Substitutions in a minibinder against SsrA-binding protein

The starting design was a 64-residue minibinder that laid two helices against SsrA-binding protein from Myxococcia. Every structure and outcome here was computed, with effects judged by comparing predicted interfaces rather than by measurement.

Target sequence, possibly a single domain: MATPRPADGFKLISENRRASMRYTVDEVIEVGIVLTGAEVKSLRAGKMELGDTYAMVLNGQLTLINAYIAPYKYATGPKVEEKRARRLLAHRAEIDRIDGKVSQKGLTLIALRAYFKDSKVKIELGLAHAKDGADRRQEIKRREGDREARAAIKRRMH

Starting binder: QPIKLSAKQLEQLYAAMIEAVKEAVEEAAEEDEDEDEEEEEELHAQMMPEFNRRFYALLREQRQ

In silico complex, binder last:
């Protein structure tokens, strides 16, 4: 008898913490990723960084660029590079749709989150455009306003 | 006539440009005694979109 499945259909591995400061996300897309067994083991320990991670479509293939996964082990053969390009998994029609938007609209394909879903690693991509200086300054002001409002609320609670 | 780059070479080029932006931002942060996250993000915002425009122009040219 298989053991009862814990309710662990989703487990966050990593988030791109700089995304909201850098980009406005127009659309999110969930994709799979091709990993080695060693990389999967490293991700179970949460050893991934996405802050400078992008995706692109080359020759009909969706590829993750510059994602860091810490080494889990070594081998006598070729070493697995921490920032190697990794193939992403999506339906052909979705890849073609994404490629069209990146190519025609000047959108950038960024990595937003990585997580386990039903024991498989998934990447959440964002079709995004870069914030300009005014948009970024407004985001900074919004964050500062929230802090000041929270501080004012705390003072009243005295 | 520009020589076509392989898919592998394009991946490597894109990764190298991302790292160059990251290194430039990190160098600026190390030189500033009153380091400011806003200044780092401003430099990134100047460099990365320009790089992306040029990279995708290269891709379009190669696709014919």
């Amino acid at each position: 008898m298989a053991t009862p499945r814990p309710a662990d259909g989703f487990k966050l591995i990593s988030e791109n913490r700089r995304a909201s400061m850098r980009y406005t996300v127009d659309e999110v897309i969930e994709v799979g990723i091709v990993l080695t067994g060693a990389e999967v083991k490293s991700l179970r320990a949460g050893k991934m960084e996405l802050g400078d991670t992008y995706a692109m479509v080359l020759n009909g293939q969706l590829t993750l660029i510059n994602a860091y996964i810490a080494p889990y082990k070594y081998a006598t053969g070729p070493k697995v590079e921490e920032k190697r390009a990794r193939r992403l998994l999506a339906h052909r029609a979705e890849i073609d749709r994404i490629d069209g938007k990146v190519s025609q609209k000047g959108l950038t394909l960024i990595a937003l989150r990585a997580y386990f879903k039903d024991s498989k690693v998934k990447i959440e991509l964002g079709l995004a455009h870069a914030k300009d200086g005014a948009d970024r300054r407004q985001e900074i002001k919004r964050r500062e306003g929230d802090r000041e409002a929270r501080a004012a609320i705390k003072r009243r609670m005295h | 006539q520009p020589i076509k780059l392989s898919a592998k070479q394009l991946e490597q080029l894109y990764a190298a440009m991302i790292e160059a932006v990251k290194e430039a931002v990190e160098e600026a942060a190390e030189e500033d005694e009153d380091e400011d996250e806003e200044e780092e993000e401003e430099l990134h915002a100047q460099m990365m979109p320009e790089f992306n425009r040029r990279f995708y122009a290269l891709l379009r040219e190669q696709r014919q």

The binder's first helix rested Leu10, Glu11, Tyr14 and Ile18 on target strands carrying Tyr54, Met56, Leu58 and Ile65. Its second helix added Met48, Phe55 and Leu59 to that patch, while Glu41 and His44 met the target's Arg22. This design was the current lead at the outset.

The first mutant had isoleucine in place of Glu11, phenylalanine in place of Tyr14 and glutamine in place of Glu41. Carrying these, the modelled complex appeared less stable than the current lead's. Ile11 kept the target's Leu58 and Ile65 but lost Thr63 and Ala85, and Phe14 packed as tyrosine had. Gln41 traded salt bridges to the target's Arg18 and Arg22 for a hydrogen bond to Arg22. The lost charge or the missing tyrosine hydroxyl may have mattered.

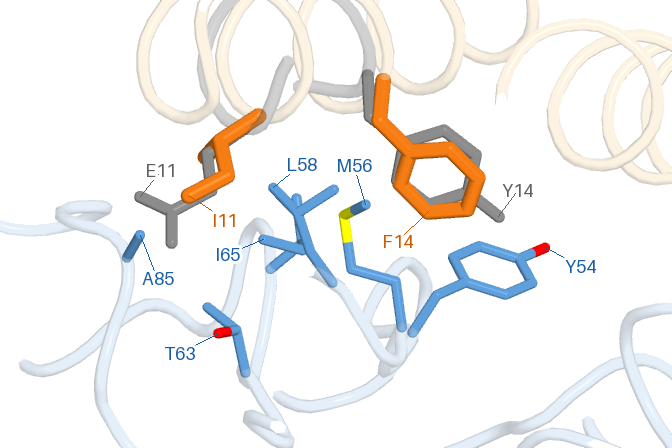
Isoleucine in place of Glu11 and phenylalanine in place of Tyr14 near the target's Met56, Leu58 and Ile65, with old side chains gray, new ones orange and target residues blue. Only one of the repeated predictions is pictured each time, with dashes for its possible hydrogen bonds; the text counts only contacts that most of the models share.

The mutant with leucine in place of Ala7, histidine in place of Glu11 and valine in place of Phe55 was predicted to bind far less tightly than the current lead. It had no reliable placement on the target. Ala7 had only grazed the target's Leu58 and Asn59, whereas Phe55 had covered its Met56, which the shorter valine might not reach.

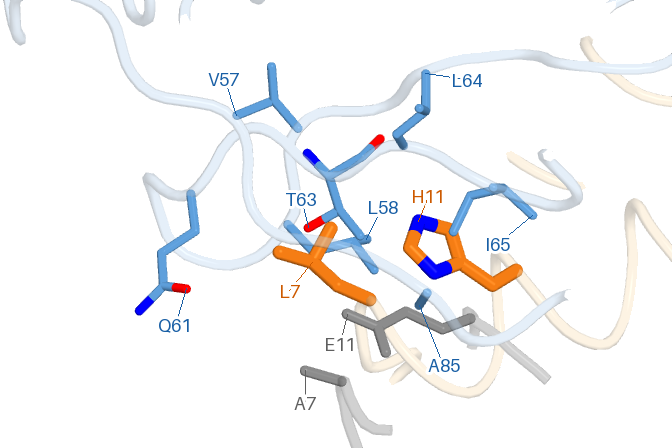
Histidine in place of Glu11 and leucine in place of Ala7, overlaid on the earlier pose beside the target's Leu58, Thr63 and Ile65.

What aspartate in place of Glu19, glutamine in place of Glu42 and phenylalanine in place of Ala45 produced was much weaker predicted binding, with no trustworthy pose. Glu19 had reached the target's Asn66 and Lys83, and Glu42 had paired with its Arg136. Shortening one acid, neutralizing the other or crowding the interface with a ring could each have contributed.

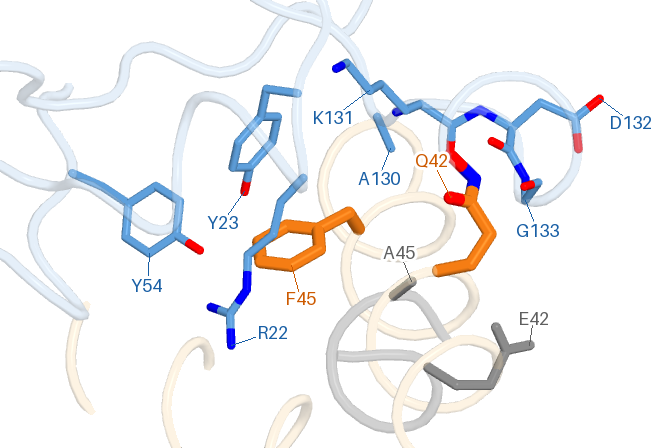
Phenylalanine in place of Ala45 and glutamine in place of Glu42, with the target's Arg22, Tyr23 and Ala130.

With leucine in place of Glu41, leucine in place of Asn52 and valine in place of Arg60, the predicted complex appeared far less stable, and its arrangement was uncertain. Leucine could not replace Glu41's salt bridges to the target's arginines. The other two positions had only brushed the target, though their share of the loss was unknown.

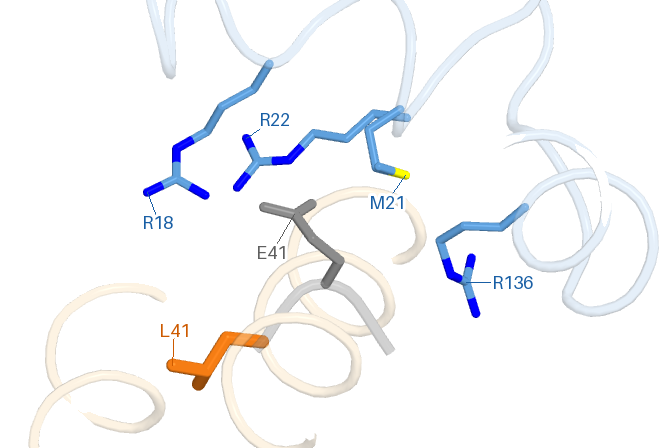
Leucine in place of Glu41, overlaid on the earlier pose near the target's Arg18, Met21 and Arg22.

The mutant with only tryptophan in place of Tyr14 was expected to bind far less tightly, and no dependable pose emerged. Tyrosine had nestled against the target's Tyr54, Met56 and Ile65, so the larger double ring probably did not fit there.

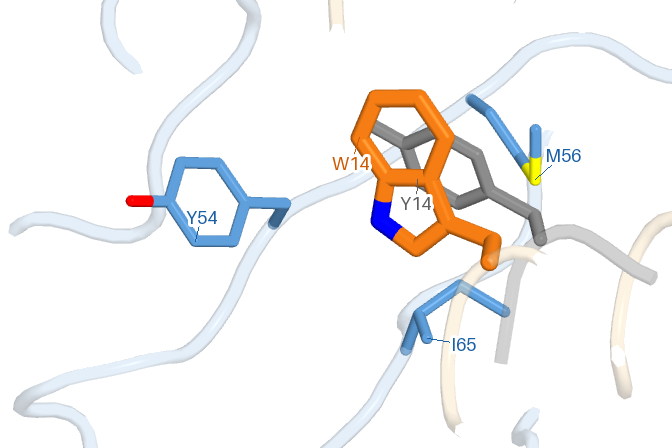
Tryptophan in place of Tyr14, with the target's Tyr54, Met56 and Ile65.

Tryptophan in place of Ile18, arginine in place of Glu19 and isoleucine in place of Tyr56 produced much weaker predicted binding, without a credible placement. Ile18 had sat against the target's Asp52, Tyr54 and Asn66, and Tyr56 against its Val102. Besides reshaping both contacts, the mutant put a positive charge where Glu19 had paired with the target's Lys83, a plausible source of repulsion.

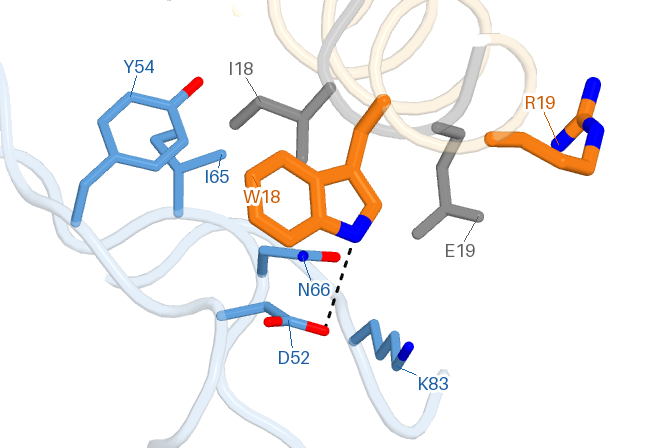
Tryptophan in place of Ile18 and arginine in place of Glu19, near the target's Tyr54, Asn66 and Lys83.

Carrying lysine in place of Tyr14, arginine in place of Lys22 and lysine in place of Glu41, the modelled complex appeared far less stable and had no well-defined pose. Lys14 would bring charge into a hydrophobic patch, and Lys41 would face the target's Arg18 and Arg22. Position 22 stayed positive, having already lain near the target's Lys83.

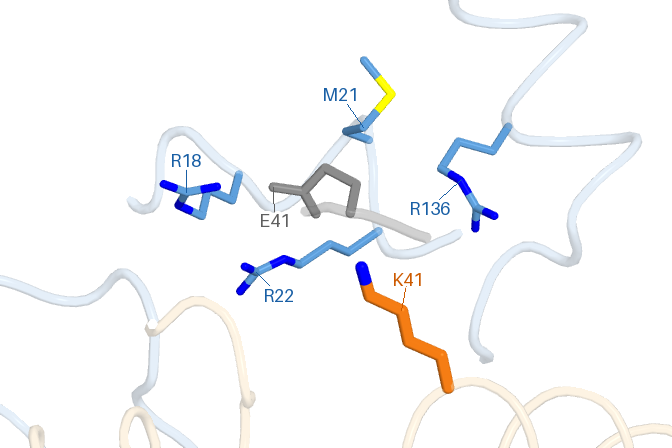
Lysine in place of Glu41, overlaid on the earlier pose by the target's Arg18 and Arg22.

The mutant with phenylalanine in place of the binder's own Leu58 was predicted to bind about as well as the current lead. Neither side chain touched the target consistently, which probably explained the indifference. It was not kept.

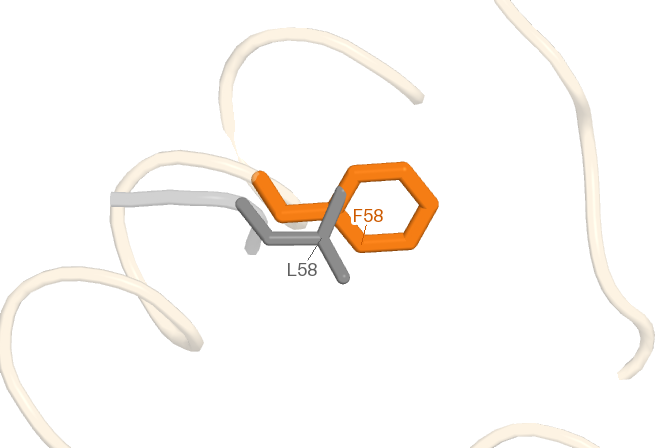
Phenylalanine in place of the binder's Leu58, with no target residue near enough to draw.

What isoleucine in place of Glu11 produced by itself was tighter predicted binding, and this mutant became the current lead. Ile11 packed on the target's Leu58 and Ile65, hydrophobic neighbors that likely suited it better than a carboxylate, and the binder's Glu40 gained a salt bridge to the target's Arg18. The first mutant's setback therefore seemed to involve its substitutions at 14 or 41.

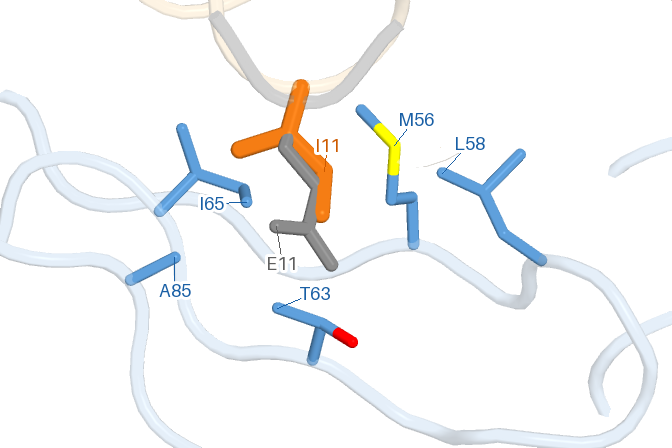
Isoleucine in place of Glu11, among the target's Met56, Leu58 and Ile65.

With aspartate in place of Ala7, arginine in place of Gln46 and phenylalanine in place of Met48, the modelled complex appeared more stable, and all three were carried forward. Asp7 packed on the target's Leu58 and hydrogen-bonded to Asn59. Phe48 kept methionine's contact with the target's Tyr54 and also reached Thr108, while Arg46 made no lasting contact. The binder's Ile11 shifted from the target's Ile65 to Met56. The added hydrogen bond and broader packing were both plausible causes.

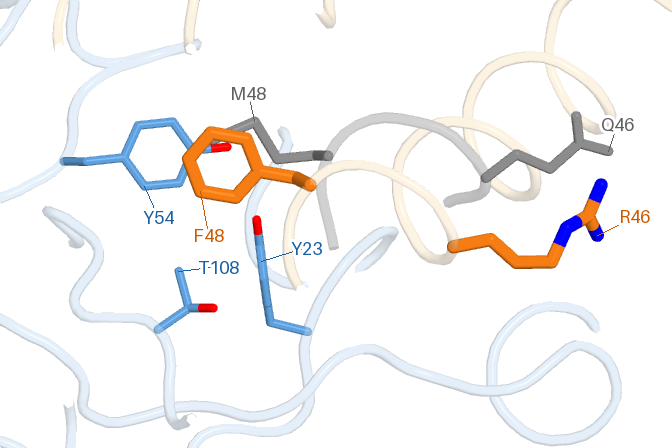
Phenylalanine in place of Met48 and arginine in place of Gln46, with the target's Tyr23, Tyr54 and Thr108.

The mutant with isoleucine in place of His44 was expected to bind less tightly than the current lead. Both residues packed on the target's Arg22, so the contacts did not explain the loss. Perhaps a flat, polar ring suited the arginine better.

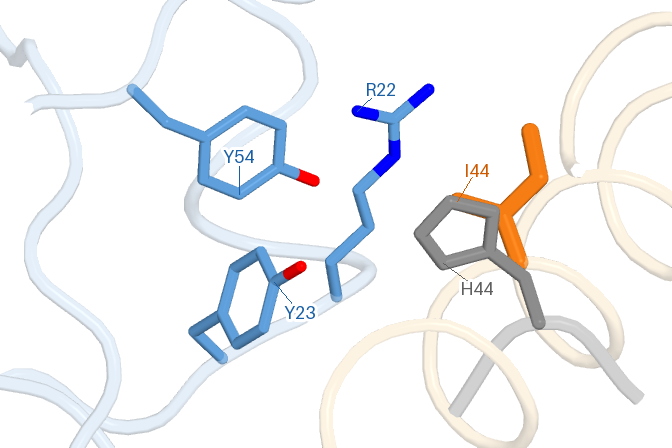
Isoleucine in place of His44, beside the target's Arg22 and Tyr23.

Proline in place of Ile3, glutamine in place of Glu41 and valine in place of Pro49 produced tighter predicted binding, giving a new current lead. Gln41 exchanged the salt bridge to the target's Arg22 for a hydrogen bond and packed on Met21. Val49 settled on the target's Ala130, which proline had only skimmed, and the binder's Ala45 reached the target's Tyr23. Pro3 made no steady contact. Removing a proline from within the helix may have helped, though no substitution was isolated.

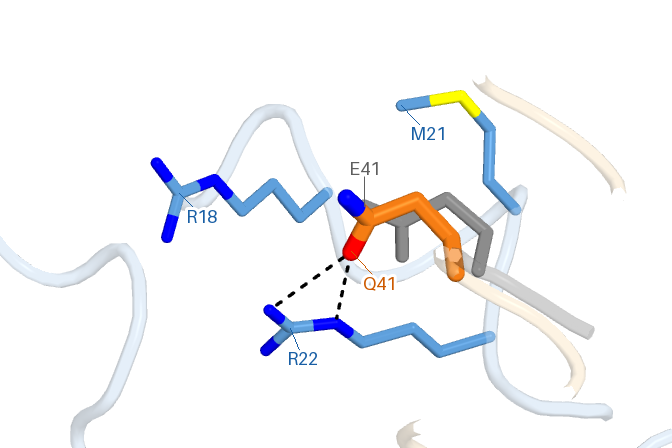
Glutamine in place of Glu41 near the target's Met21 and Arg22, with the old binder overlaid on the new pose.

Carrying leucine in place of Ala45, leucine in place of Phe48 and methionine in place of Phe55, the predicted complex appeared far less stable and could not be placed reliably. Ala45 had fitted against the target's Arg22 and Tyr23, possibly leaving little room, and the lost rings had covered its Tyr54, Thr108 and Met56.

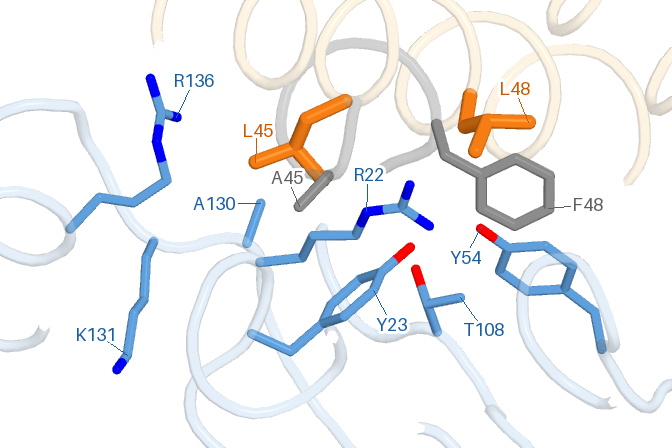
Leucine in place of both Ala45 and Phe48, with the target's Arg22, Tyr23, Tyr54 and Thr108.

The mutant with glutamine in place of Glu27, arginine in place of Leu43 and aspartate in place of Asn52 was predicted to bind far less tightly, with no convincing pose. Only Asn52 had steadily engaged the target, hydrogen-bonding to the backbone of Leu107. Aspartate lacks its amide donor, a possible cause, although the other substitutions might have disturbed the binder's fold.

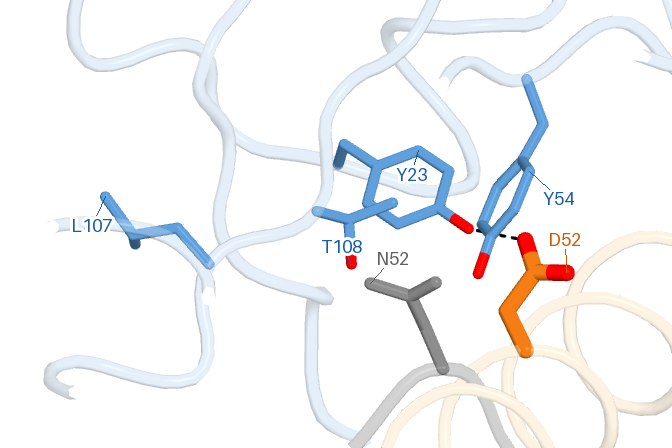
Aspartate in place of Asn52, near the target's Leu107 and Thr108.

What glutamate in place of Gln41, leucine in place of Met47 and methionine in place of Phe51 produced was essentially unaltered predicted binding, so the current lead stayed. Glu41 regained its salt bridge to the target's Arg22, and the other positions remained out of steady contact. This suggested that either glutamate or glutamine served at 41.

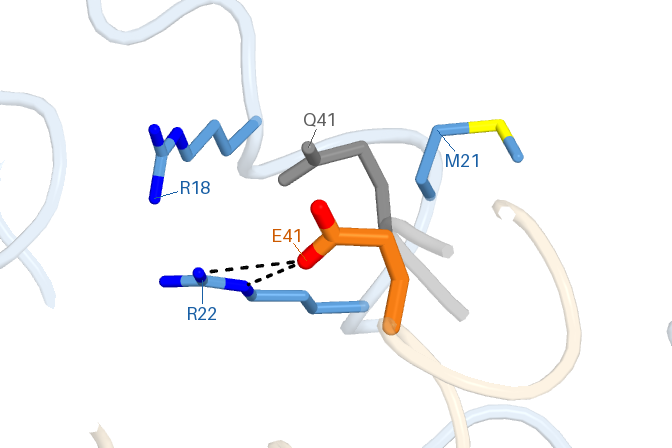
Glutamate in place of Gln41, by the target's Arg18, Met21 and Arg22.

With serine in place of Tyr14, arginine in place of Ile18 and glutamine in place of Phe51, the modelled complex appeared far less stable. The binder shifted, with Ser14 hydrogen-bonding to the target's Tyr54 and Arg18 forming a salt bridge to its Asp52, while Gln51 made no lasting contact. These polar gains apparently could not repay the packing the old residues had made on the target's Met56 and Ile65, or the lost bond from Asn52.

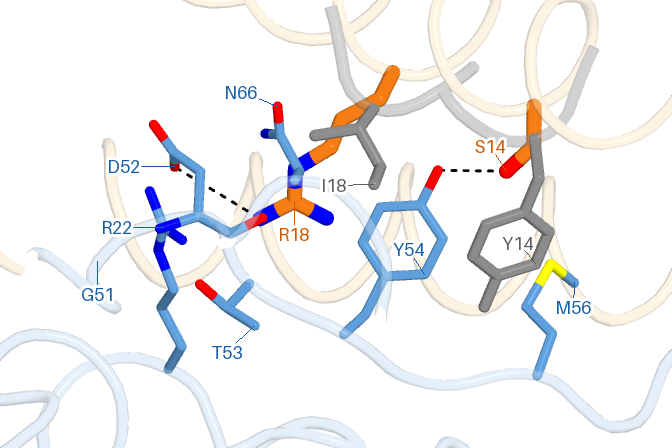
Arginine in place of Ile18 and serine in place of Tyr14, with the target's Asp52, Tyr54 and Met56.

The best design overall carried Pro3, Asp7, Ile11, Gln41, Arg46, Phe48 and Val49. It had a confidently modelled interface and was predicted to bind far better than the start.

Final binder: QPPKLSDKQLIQLYAAMIEAVKEAVEEAAEEDEDEDEEEEQELHARMFVEFNRRFYALLREQRQ

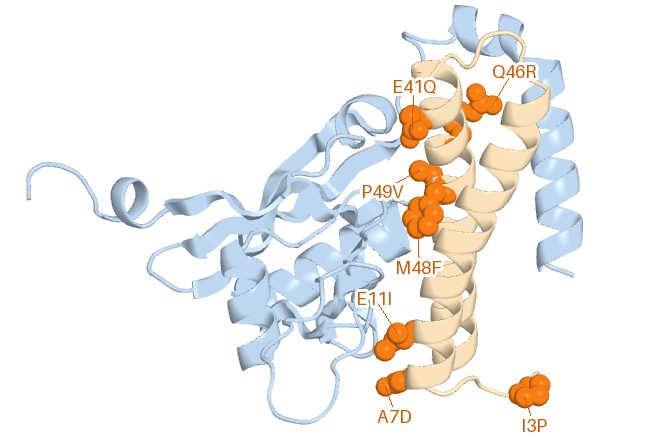
The final complex, with the target pale blue, the binder pale orange and side chains that differ from the start as orange spheres.

The predictions favored hydrophobic cover for the target's Tyr54, Met56, Leu58 and Ile65, supplied by binder Leu10, Ile11, Tyr14, Ile18, Phe48, Phe55 and Leu59. Around it they favored polar partners: Asp7 for the target's Asn59, Asn52 and Tyr56 for its backbone, and His44 with glutamine or glutamate at 41 for its Arg22. Single substitutions gave the firmest advice, supporting isoleucine at 11 and arguing against tryptophan at 14 or isoleucine at 44. Less certainly, since these came in combinations, the predictions favored valine at 49 and disfavored enlarging Ala45, replacing Phe55, trading packing at 14 and 18 for polar contacts, or aiming positive charge at the target's arginines and Lys83.